The target was an HMA (heavy-metal-associated) domain-containing protein from Prevotellaceae, and the sequence used may represent just one domain of it.

Target sequence: MEKKIFKVNGMACDHCKAKVERTLSCLKGVDSAEVDLANHTVAVTYDEELIKPTNLKKAVDEAGYEFQV

Its binding site comprised the end of a helix, the loop and strand that followed, and neighbouring parts of the fold. The binder was a nanobody (VHH), with three variable loops, CDR1 to CDR3.

Starting design: QVQLVESGGGLVQAGGSLRLSCAASRYISSIDAMAWFRRAPGKEREFVAAIWGRRGSTYYADSVKGRFTISRDHAKNTVSLQMNSLRPEDTAVYYCAIDSSSLYLDREGEYDYWGQGTRVTVSA

The two are predicted to dock like this:
């Protein structure tokens, strides 16, 4: 398990926080995702054997935000 | 080839509890995701809960979070769904599913193997 903080642009409100957290949490390999709206970040705990940061980026970008690896 | 057999369905009053079980015909590894989906009368099949990984990480649909608990027993190759505080809207056929290569836990198209379902009816 790895825990990393990633920058995510485009999150402005609690709805955005909930959507990003849900987008990541439904991925196999992601144990938890916690958005910090004030810092425009998400802390993700994930299994490096099952999922990579590029997979996280693809999912969040598809949801309408900009995930920075 | 995986065969999945659900059991534990039945009729229960609102506020009651049921425990569903799903037996898999092969060893369930840490890369497998096992999930429960349900189909209510007249509705599309929807995600309920999933469990994956060595630590048994879980993910729940918002409508069941806090009331349902997914768990698994590697020794018995089973996954279970403890359903508490049942409501009439939980009435559905419940399906067990397994996948080794899925990325999205809550998408039924990500799962290759399915059980035949067990019926749960919650009366008012």
């Amino acid at each position: 398990m790895e825990k990393k903080i990633f920058k995510v642009n485009g999150m402005a409100c609690d709805h955005c926080k909930a959507k990003v957290e849900r987008t990541l949490s439904c991925l196999k390999g992601v144990d938890s995702a916690e958005v910090d709206l004030a810092n425009h970040t998400v802390a993700v705990t994930y299994d490096e054997e099952l999922i990579k940061p590029t997979n996280l980026k693809k999912a969040v970008d598809e949801a309408g935000y900009e995930f920075q690896v | 080839q995986v065969q999945l057999v659900e059991s534990g369905g039945g009729l229960v009053q609102a506020g009651g509890s049921l425990r569903l079980s799903c037996a898999a015909s092969r060893y369930i590894s840490s890369i497998d995701a096992m999930a429960w989906f349900r189909r209510a009368p007249g509705k599309e099949r929807e995600f309920v809960a999933a469990i994956w990984g060595r630590r048994g990480s879980t993910y729940y649909a918002d409508s069941v979070k806090g009331r349902f608990t997914i768990s698994r027993d590697h020794a018995k190759n089973t996954v279970s769904l403890q359903m508490n505080s049942l409501r009439p809207e939980d009435t559905a056929v419940y399906y067990c599913a397994i996948d080794s290569s899925s990325l999205y836990l809550d998408r039924e198209g990500e799962y290759d193997y399915w059980g035949q379902g067990t019926r749960v009816t919650v009366s008012a």

Residues are numbered sequentially along each chain, rather than by an antibody convention. No measurements entered this account; every structure and every effect on binding was predicted.

At the outset, the binder's CDR3 lay along target Cys26, Leu27 and Lys28. CDR2 covered the continuation of that stretch as far as target Asp31, and CDR1 reached target Lys28 and Leu50. Each candidate carried one or two swaps and was compared with the working design, the best obtained up to that point.

## Candidate 1: I31N/D32A

Two adjacent CDR1 residues were replaced. Binder Ile31 had rested against target Leu50 and made a backbone hydrogen bond to target Lys28, whereas binder Asp32 had no lasting contact.

The predicted change in binding for I31N/D32A was an increase, and the candidate became the working design. Asn31 kept both contacts of the isoleucine, and Ala32 just grazed Lys28. That lysine also gained a salt bridge to binder Asp99 and lost a backbone hydrogen bond to binder Ser100. The benefit may have come from this rearrangement, but it could not be assigned to either swap alone.

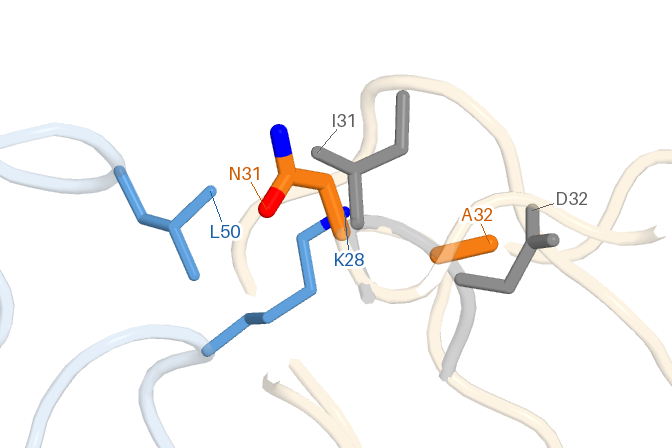
The I31N/D32A swaps beside target Lys28 and Leu50, with old side chains in gray, new ones in orange and target residues in blue. Each close-up shows one of several predicted models, with close polar atoms joined by dashes; the text goes by what most predictions agree on, which may be fewer bonds.

## Candidate 2: L105D

Aspartate replaced binder Leu105 in CDR3. The leucine had packed against target Cys26, Leu27 and Lys28, while its main chain was hydrogen-bonded to that of Cys26.

Introducing L105D was predicted to lower binding sharply, and the swap was discarded. The variant could not be placed reliably on the target, so its contacts were unknown. A carboxylate is costly to remove from water, and it was probably a poor substitute for a nonpolar side chain lying so close to the target.

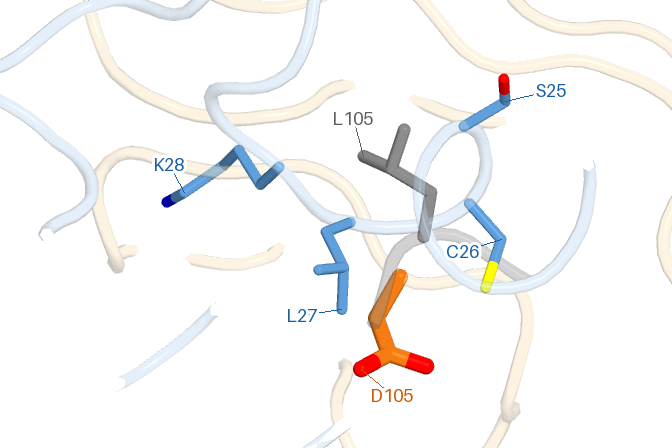
L105D, laid onto the earlier design's pose, with target Ser25, Cys26, Leu27 and Lys28.

## Candidate 3: L105Y

The same leucine, seated on target residues Cys26 to Lys28, was next exchanged for tyrosine, which offered a broad aromatic surface and no charge.

Predicted binding by the L105Y variant trailed that of the working design by a wide margin, so Leu105 stayed. No dependable model of the complex emerged. Since an uncharged replacement had also fared badly, shape seemed to matter as well: a long, rigid ring may not have fitted where the branched leucine did.

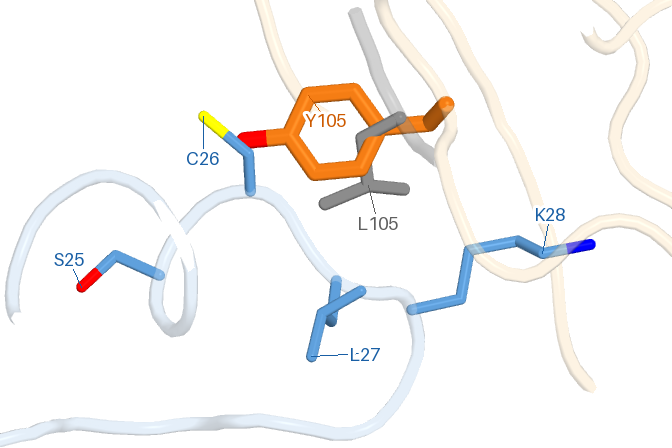
L105Y beside target Ser25, Cys26, Leu27 and Lys28.

## Candidate 4: N31E/S57D

This candidate added two acidic side chains. Binder Asn31 had contacted target Lys28 and Leu50, and binder Ser57, in CDR2, had formed a hydrogen bond with target Asp31.

The computed effect of N31E/S57D on binding was a large decrease, and neither swap was kept. The bound arrangement was uncertain. Aspartate at position 57 would have replaced a hydrogen-bond donor with a negative charge next to Asp31, making repulsion plausible, although a glutamate beside the nonpolar Leu50 could also have contributed.

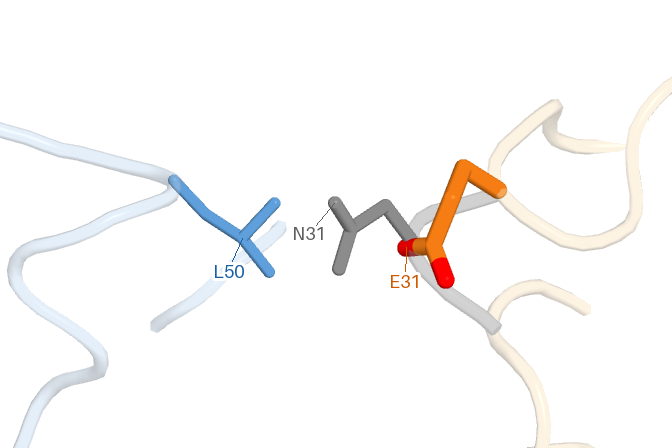
The N31E swap beside target Leu50.

## Candidate 5: Y59F/D106F

Phenylalanine was placed at two binder positions. Tyr59 in CDR2 had hydrogen-bonded to target Arg22 and leaned on target Ser25 and Cys26; Asp106 in CDR3 had also touched Cys26.

Introducing Y59F/D106F was expected to lower binding, and the working design stood. No trustworthy contacts could be assigned. Loss of the tyrosine hydroxyl, or crowding by a new ring near Cys26, might have been responsible, but the paired swaps did not distinguish these explanations.

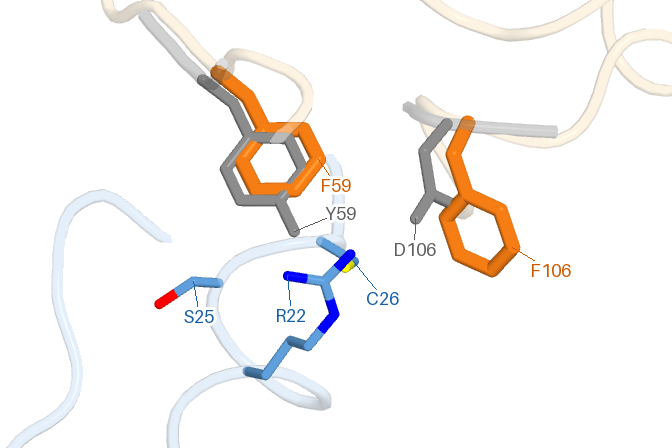
Y59F/D106F with target Arg22, Ser25 and Cys26.

## Candidate 6: R55E/D106W

A charge reversal in CDR2 was combined with a much larger side chain in CDR3. Binder Arg55 had lain against target Met1, and binder Asp106 against target Cys26.

Modelled binding by the R55E/D106W variant fell far short of that of the working design, and the pair was dropped. Its position on the target was unresolved. Both candidates with an aromatic residue at 106 had now lost ground, suggesting limited room there. Each carried a second swap, however, and here the added negative charge in CDR2 could have been harmful too.

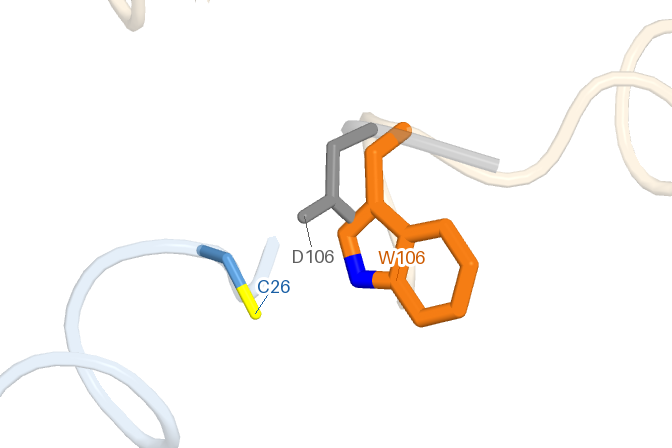
The D106W swap beside target Cys26.

## Candidate 7: L103I/L105V

Two CDR3 leucines were replaced by other aliphatic residues. Binder Leu103 had packed against target Leu27 and Ile51 and shared a main-chain hydrogen bond with target Lys28. Binder Leu105 had made the corresponding bond to Cys26 while covering Cys26 to Lys28.

The predicted change for L103I/L105V was a steep decrease in binding, so both leucines were retained. No convincing complex was obtained. Isoleucine and valine branch at the beta carbon, nearer the backbone than leucine does, and valine is also shorter. One or both swaps may therefore have disturbed the close fit of the two main chains, despite preserving nonpolar character.

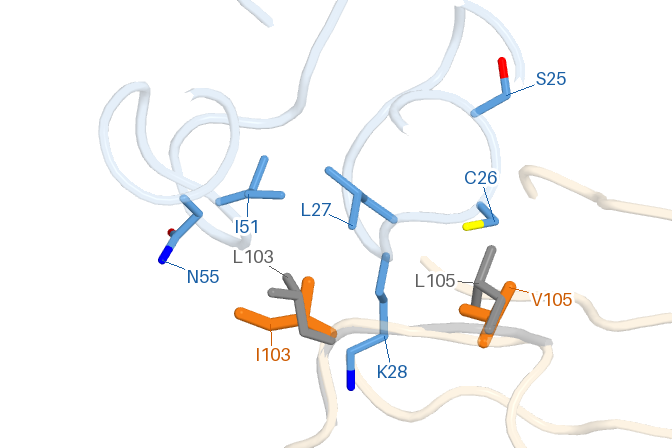
L103I/L105V with target Ser25 to Lys28, Ile51 and Asn55.

## Candidate 8: S57R/L105Y

Arginine replaced binder Ser57, the hydrogen-bond partner of target Asp31. It was accompanied by tyrosine in place of binder Leu105, over target Cys26 to Lys28.

Introducing S57R/L105Y was predicted to weaken binding greatly, and the candidate was set aside. Arginine could in principle have paired with Asp31, but there was no reliable structure to show this. Because L105Y had been very damaging alone, the result said little about S57R.

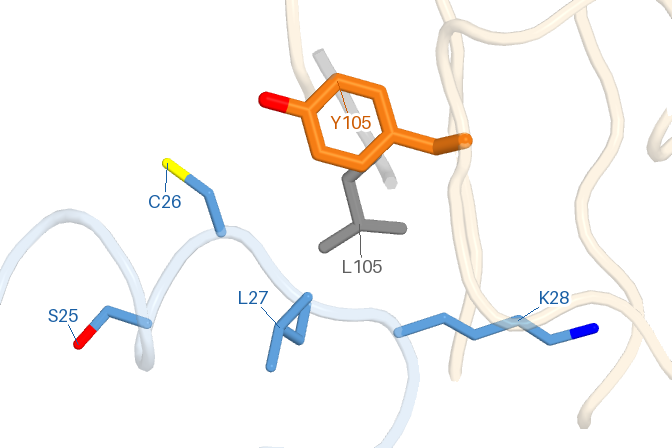
The L105Y swap with target Ser25, Cys26, Leu27 and Lys28.

## Candidate 9: W52F

Binder Trp52 in CDR2 was changed to the smaller aromatic phenylalanine. The tryptophan had spanned target Met1, Lys28, Gly29, Val30, Asp31 and Leu50.

Computed binding by the W52F variant trailed that of the working design, which kept its tryptophan. The new ring could not be located with confidence. A single ring probably covered less of this broad patch than the fused rings of the indole had.

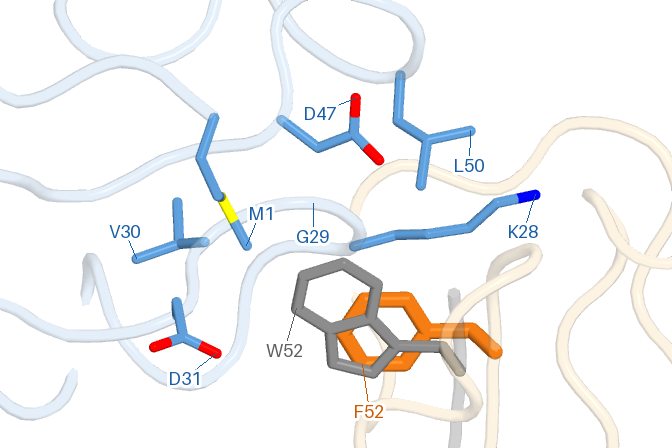
W52F among target Met1, Lys28 to Asp31, Asp47 and Leu50.

## Candidate 10: A33V

Valine added two methyl groups to binder Ala33, a CDR1 residue that had only brushed target Lys28.

The modelled effect of A33V was a decrease in binding, and alanine was retained. The variant had no well-defined bound position, and the slight original contact did not explain the loss. One possibility was that the larger side chain crowded Lys28 or the binder's own neighbouring loops.

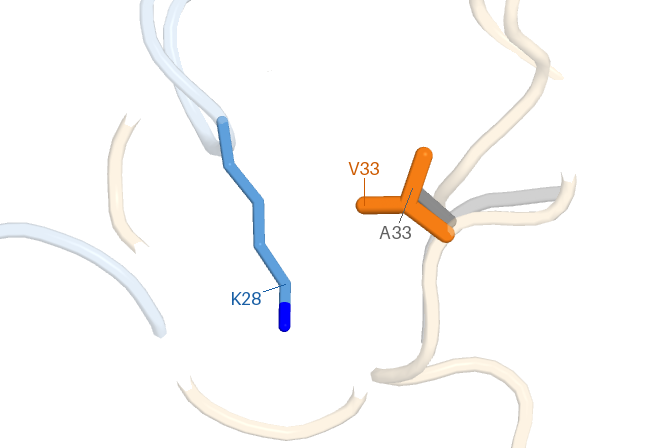
A33V beside target Lys28.

## Candidate 11: W52S

Small, polar serine was substituted for binder Trp52, whose indole had covered target Met1, Leu50 and the stretch from Lys28 to Asp31.

Introducing W52S was predicted to lower binding severely, and the swap was rejected. Although no reliable complex was available, the two swaps at this position formed a consistent series. A smaller ring was unfavorable and no ring was much more so, implying that the site needed a large packing surface.

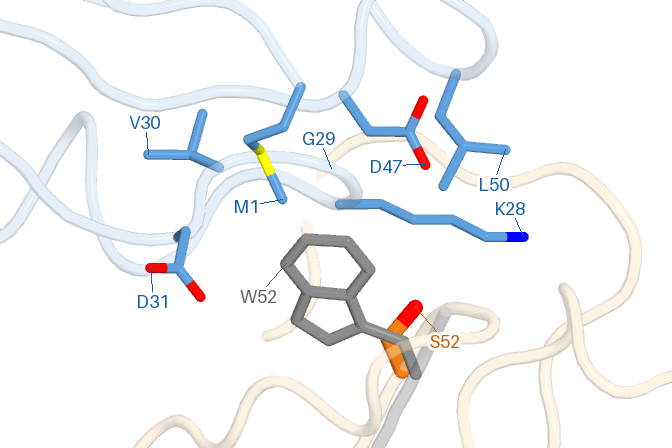
W52S among target Met1, Lys28 to Asp31, Asp47 and Leu50.

## Candidate 12: R55V

Binder Arg55, which had rested against target Met1, was exchanged for the short, uncharged valine.

Predicted binding by the R55V variant resembled that of the working design, and the swap was not carried forward. Val55 made no persistent contact with the target. The contact with Met1 therefore appeared dispensable, as did the positive charge. By inference, the loss with R55E/D106W owed more to the incoming glutamate or tryptophan than to removal of the arginine.

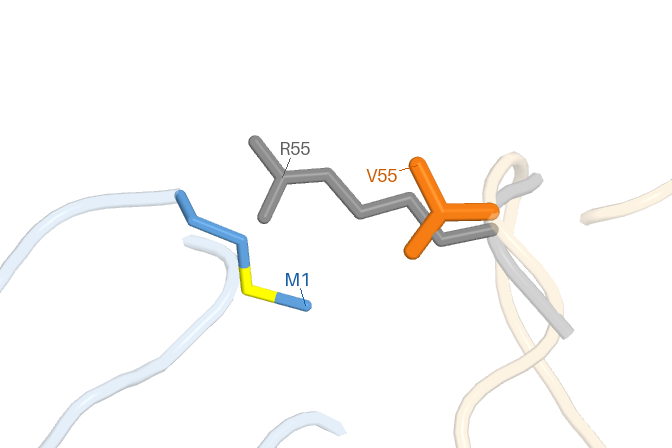
R55V beside target Met1.

## Candidate 13: D99L

Leucine replaced binder Asp99 in CDR3. The aspartate had packed against target Lys28 and formed a salt bridge with it.

The predicted change in binding for D99L was a large increase, and this candidate became the working design. Leu99 itself made only glancing contact with Lys28, but its neighbours adjusted. Binder Ser100 regained its backbone hydrogen bond to Lys28, and binder Leu103 exchanged its packing on target Leu27 for contacts with target Lys28 and Asn55.

The gain was thus probably indirect, arising from a better-seated CDR3. A salt bridge must repay the cost of stripping water from two charged groups, and this one may have been worth less than the contacts that replaced it.

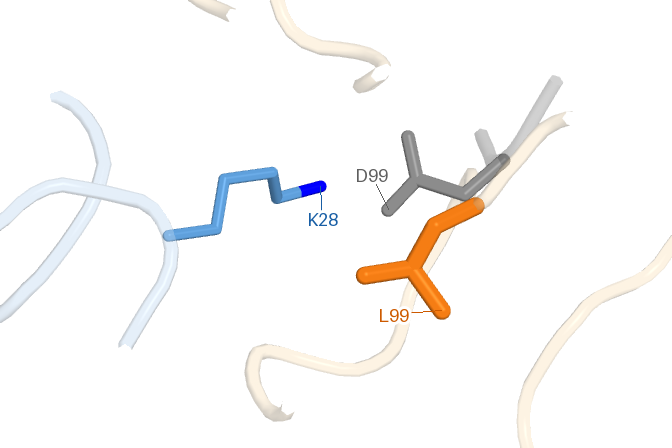
D99L beside target Lys28.

## Candidate 14: Y59V

Binder Tyr59 was shortened to valine. In the working design, the tyrosine had still leaned on target Ser25 and Cys26 but no longer made its hydrogen bond to target Arg22.

Introducing Y59V was predicted to raise binding, and the swap joined the working design. Val59 only skimmed Arg22, Ser25 and Cys26, and binder Arg55 lost its contact with target Met1. These diminished contacts did not account for the improvement, although removing the ring may have let the binder settle more comfortably against the helix. The earlier Y59F swap had kept that ring, but its partner swap and different background prevented a direct comparison.

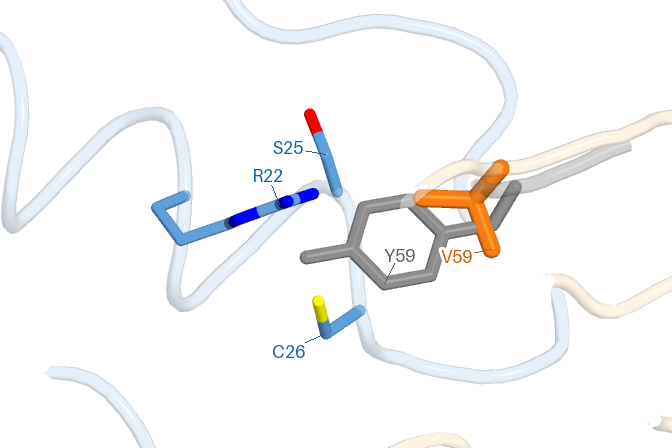
Y59V with target Arg22, Ser25 and Cys26.

## Candidate 15: S102W/L105E

A bulky residue and an acidic one were introduced into CDR3. Binder Ser102 had made a backbone hydrogen bond to target Lys28, while binder Leu105 had retained its main-chain bond to target Cys26 and its packing on Cys26 to Lys28.

Modelled binding by the S102W/L105E variant lagged far behind that of the working design, which was left unchanged. New contacts could not be established. Glutamate probably incurred the same penalty as aspartate had at 105, leaving the effect of the tryptophan unknown.

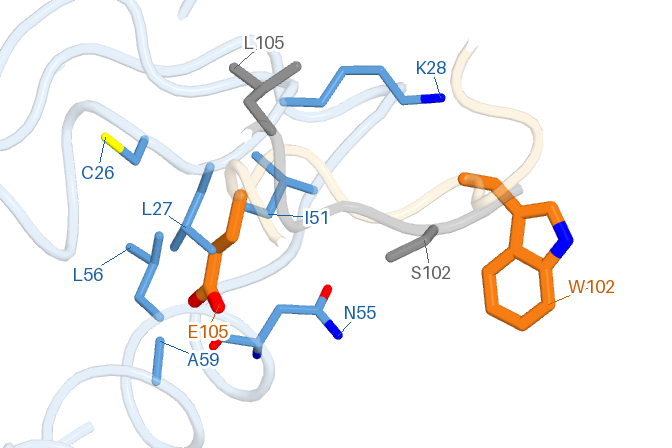
S102W/L105E, laid onto the earlier design's pose, with target Cys26 to Lys28, Ile51, Asn55, Leu56 and Ala59.

## Candidate 16: L103Y/L105K

Tyrosine and lysine replaced the two binder leucines whose main chains paired with the target's. Leu103 had packed against target Lys28, Ile51 and Asn55, and Leu105 against target Cys26, Leu27 and Lys28.

The computed effect of L103Y/L105K was a large decrease in binding, and neither swap was adopted. The binding geometry was undetermined. Lysine would have brought a positive charge close to Lys28, and tyrosine may have been too large for the space beside Ile51; either could have contributed.

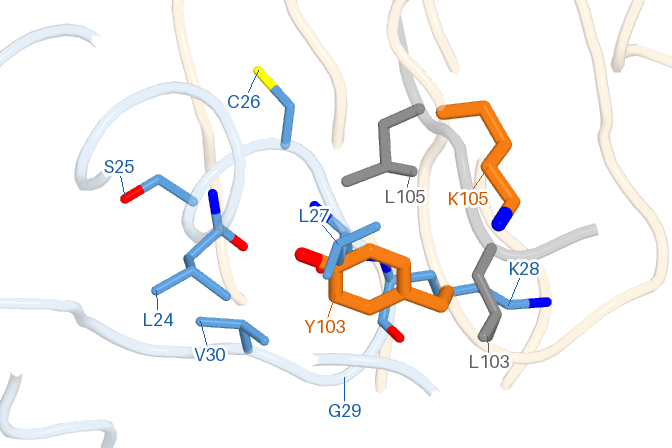
L103Y/L105K, laid onto the earlier design's pose, with target residues Leu24 through Val30.

## The final design and the target's preferences

The best design overall was candidate 14, carrying I31N/D32A/Y59V/D99L. Its predicted binding far surpassed that of the starting design, and its interface was modelled with confidence.

Final design: QVQLVESGGGLVQAGGSLRLSCAASRYISSNAAMAWFRRAPGKEREFVAAIWGRRGSTVYADSVKGRFTISRDHAKNTVSLQMNSLRPEDTAVYYCAILSSSLYLDREGEYDYWGQGTRVTVSA

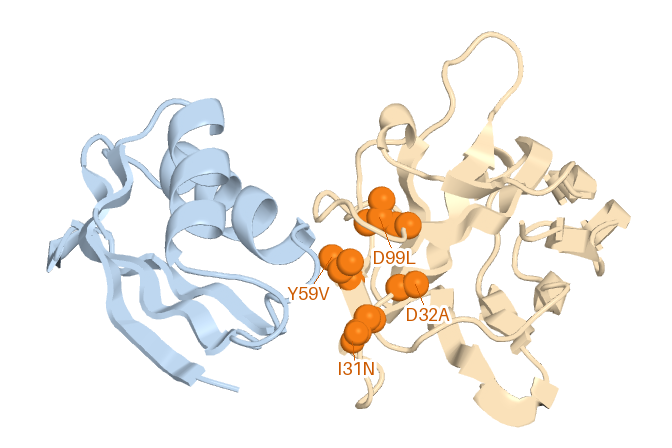
The whole final complex, with the target in pale blue, the binder in pale orange and side chains that differ from the start as orange spheres.

The predictions favored a binder organized around target Cys26 to Asp31. Binder Leu103 and Leu105 paired their main chains with Lys28 and Cys26, respectively, while binder Asn31, Ser100 and Ser102 made further backbone hydrogen bonds to Lys28. At the margins, binder framework residues Tyr60 and Asp62 engaged target Arg22, and binder Arg107 formed a salt bridge with target Glu62, although no swap tested these three positions.

The clearest predicted preferences were for tryptophan at binder position 52, leucine at 105, and leucine rather than aspartate at 99. Valine was preferred to tyrosine at 59, alanine to valine at 33, and the Asn31/Ala32 pair to the original residues, whereas position 55 tolerated valine. Keeping Ser57, Leu103 and Asp106 was also prudent, though they were changed only in pairs. The changes to avoid were a smaller side chain at 52, a charged or aromatic one at 105 and, less certainly, a negative charge facing target Asp31 or an aromatic ring at binder position 106.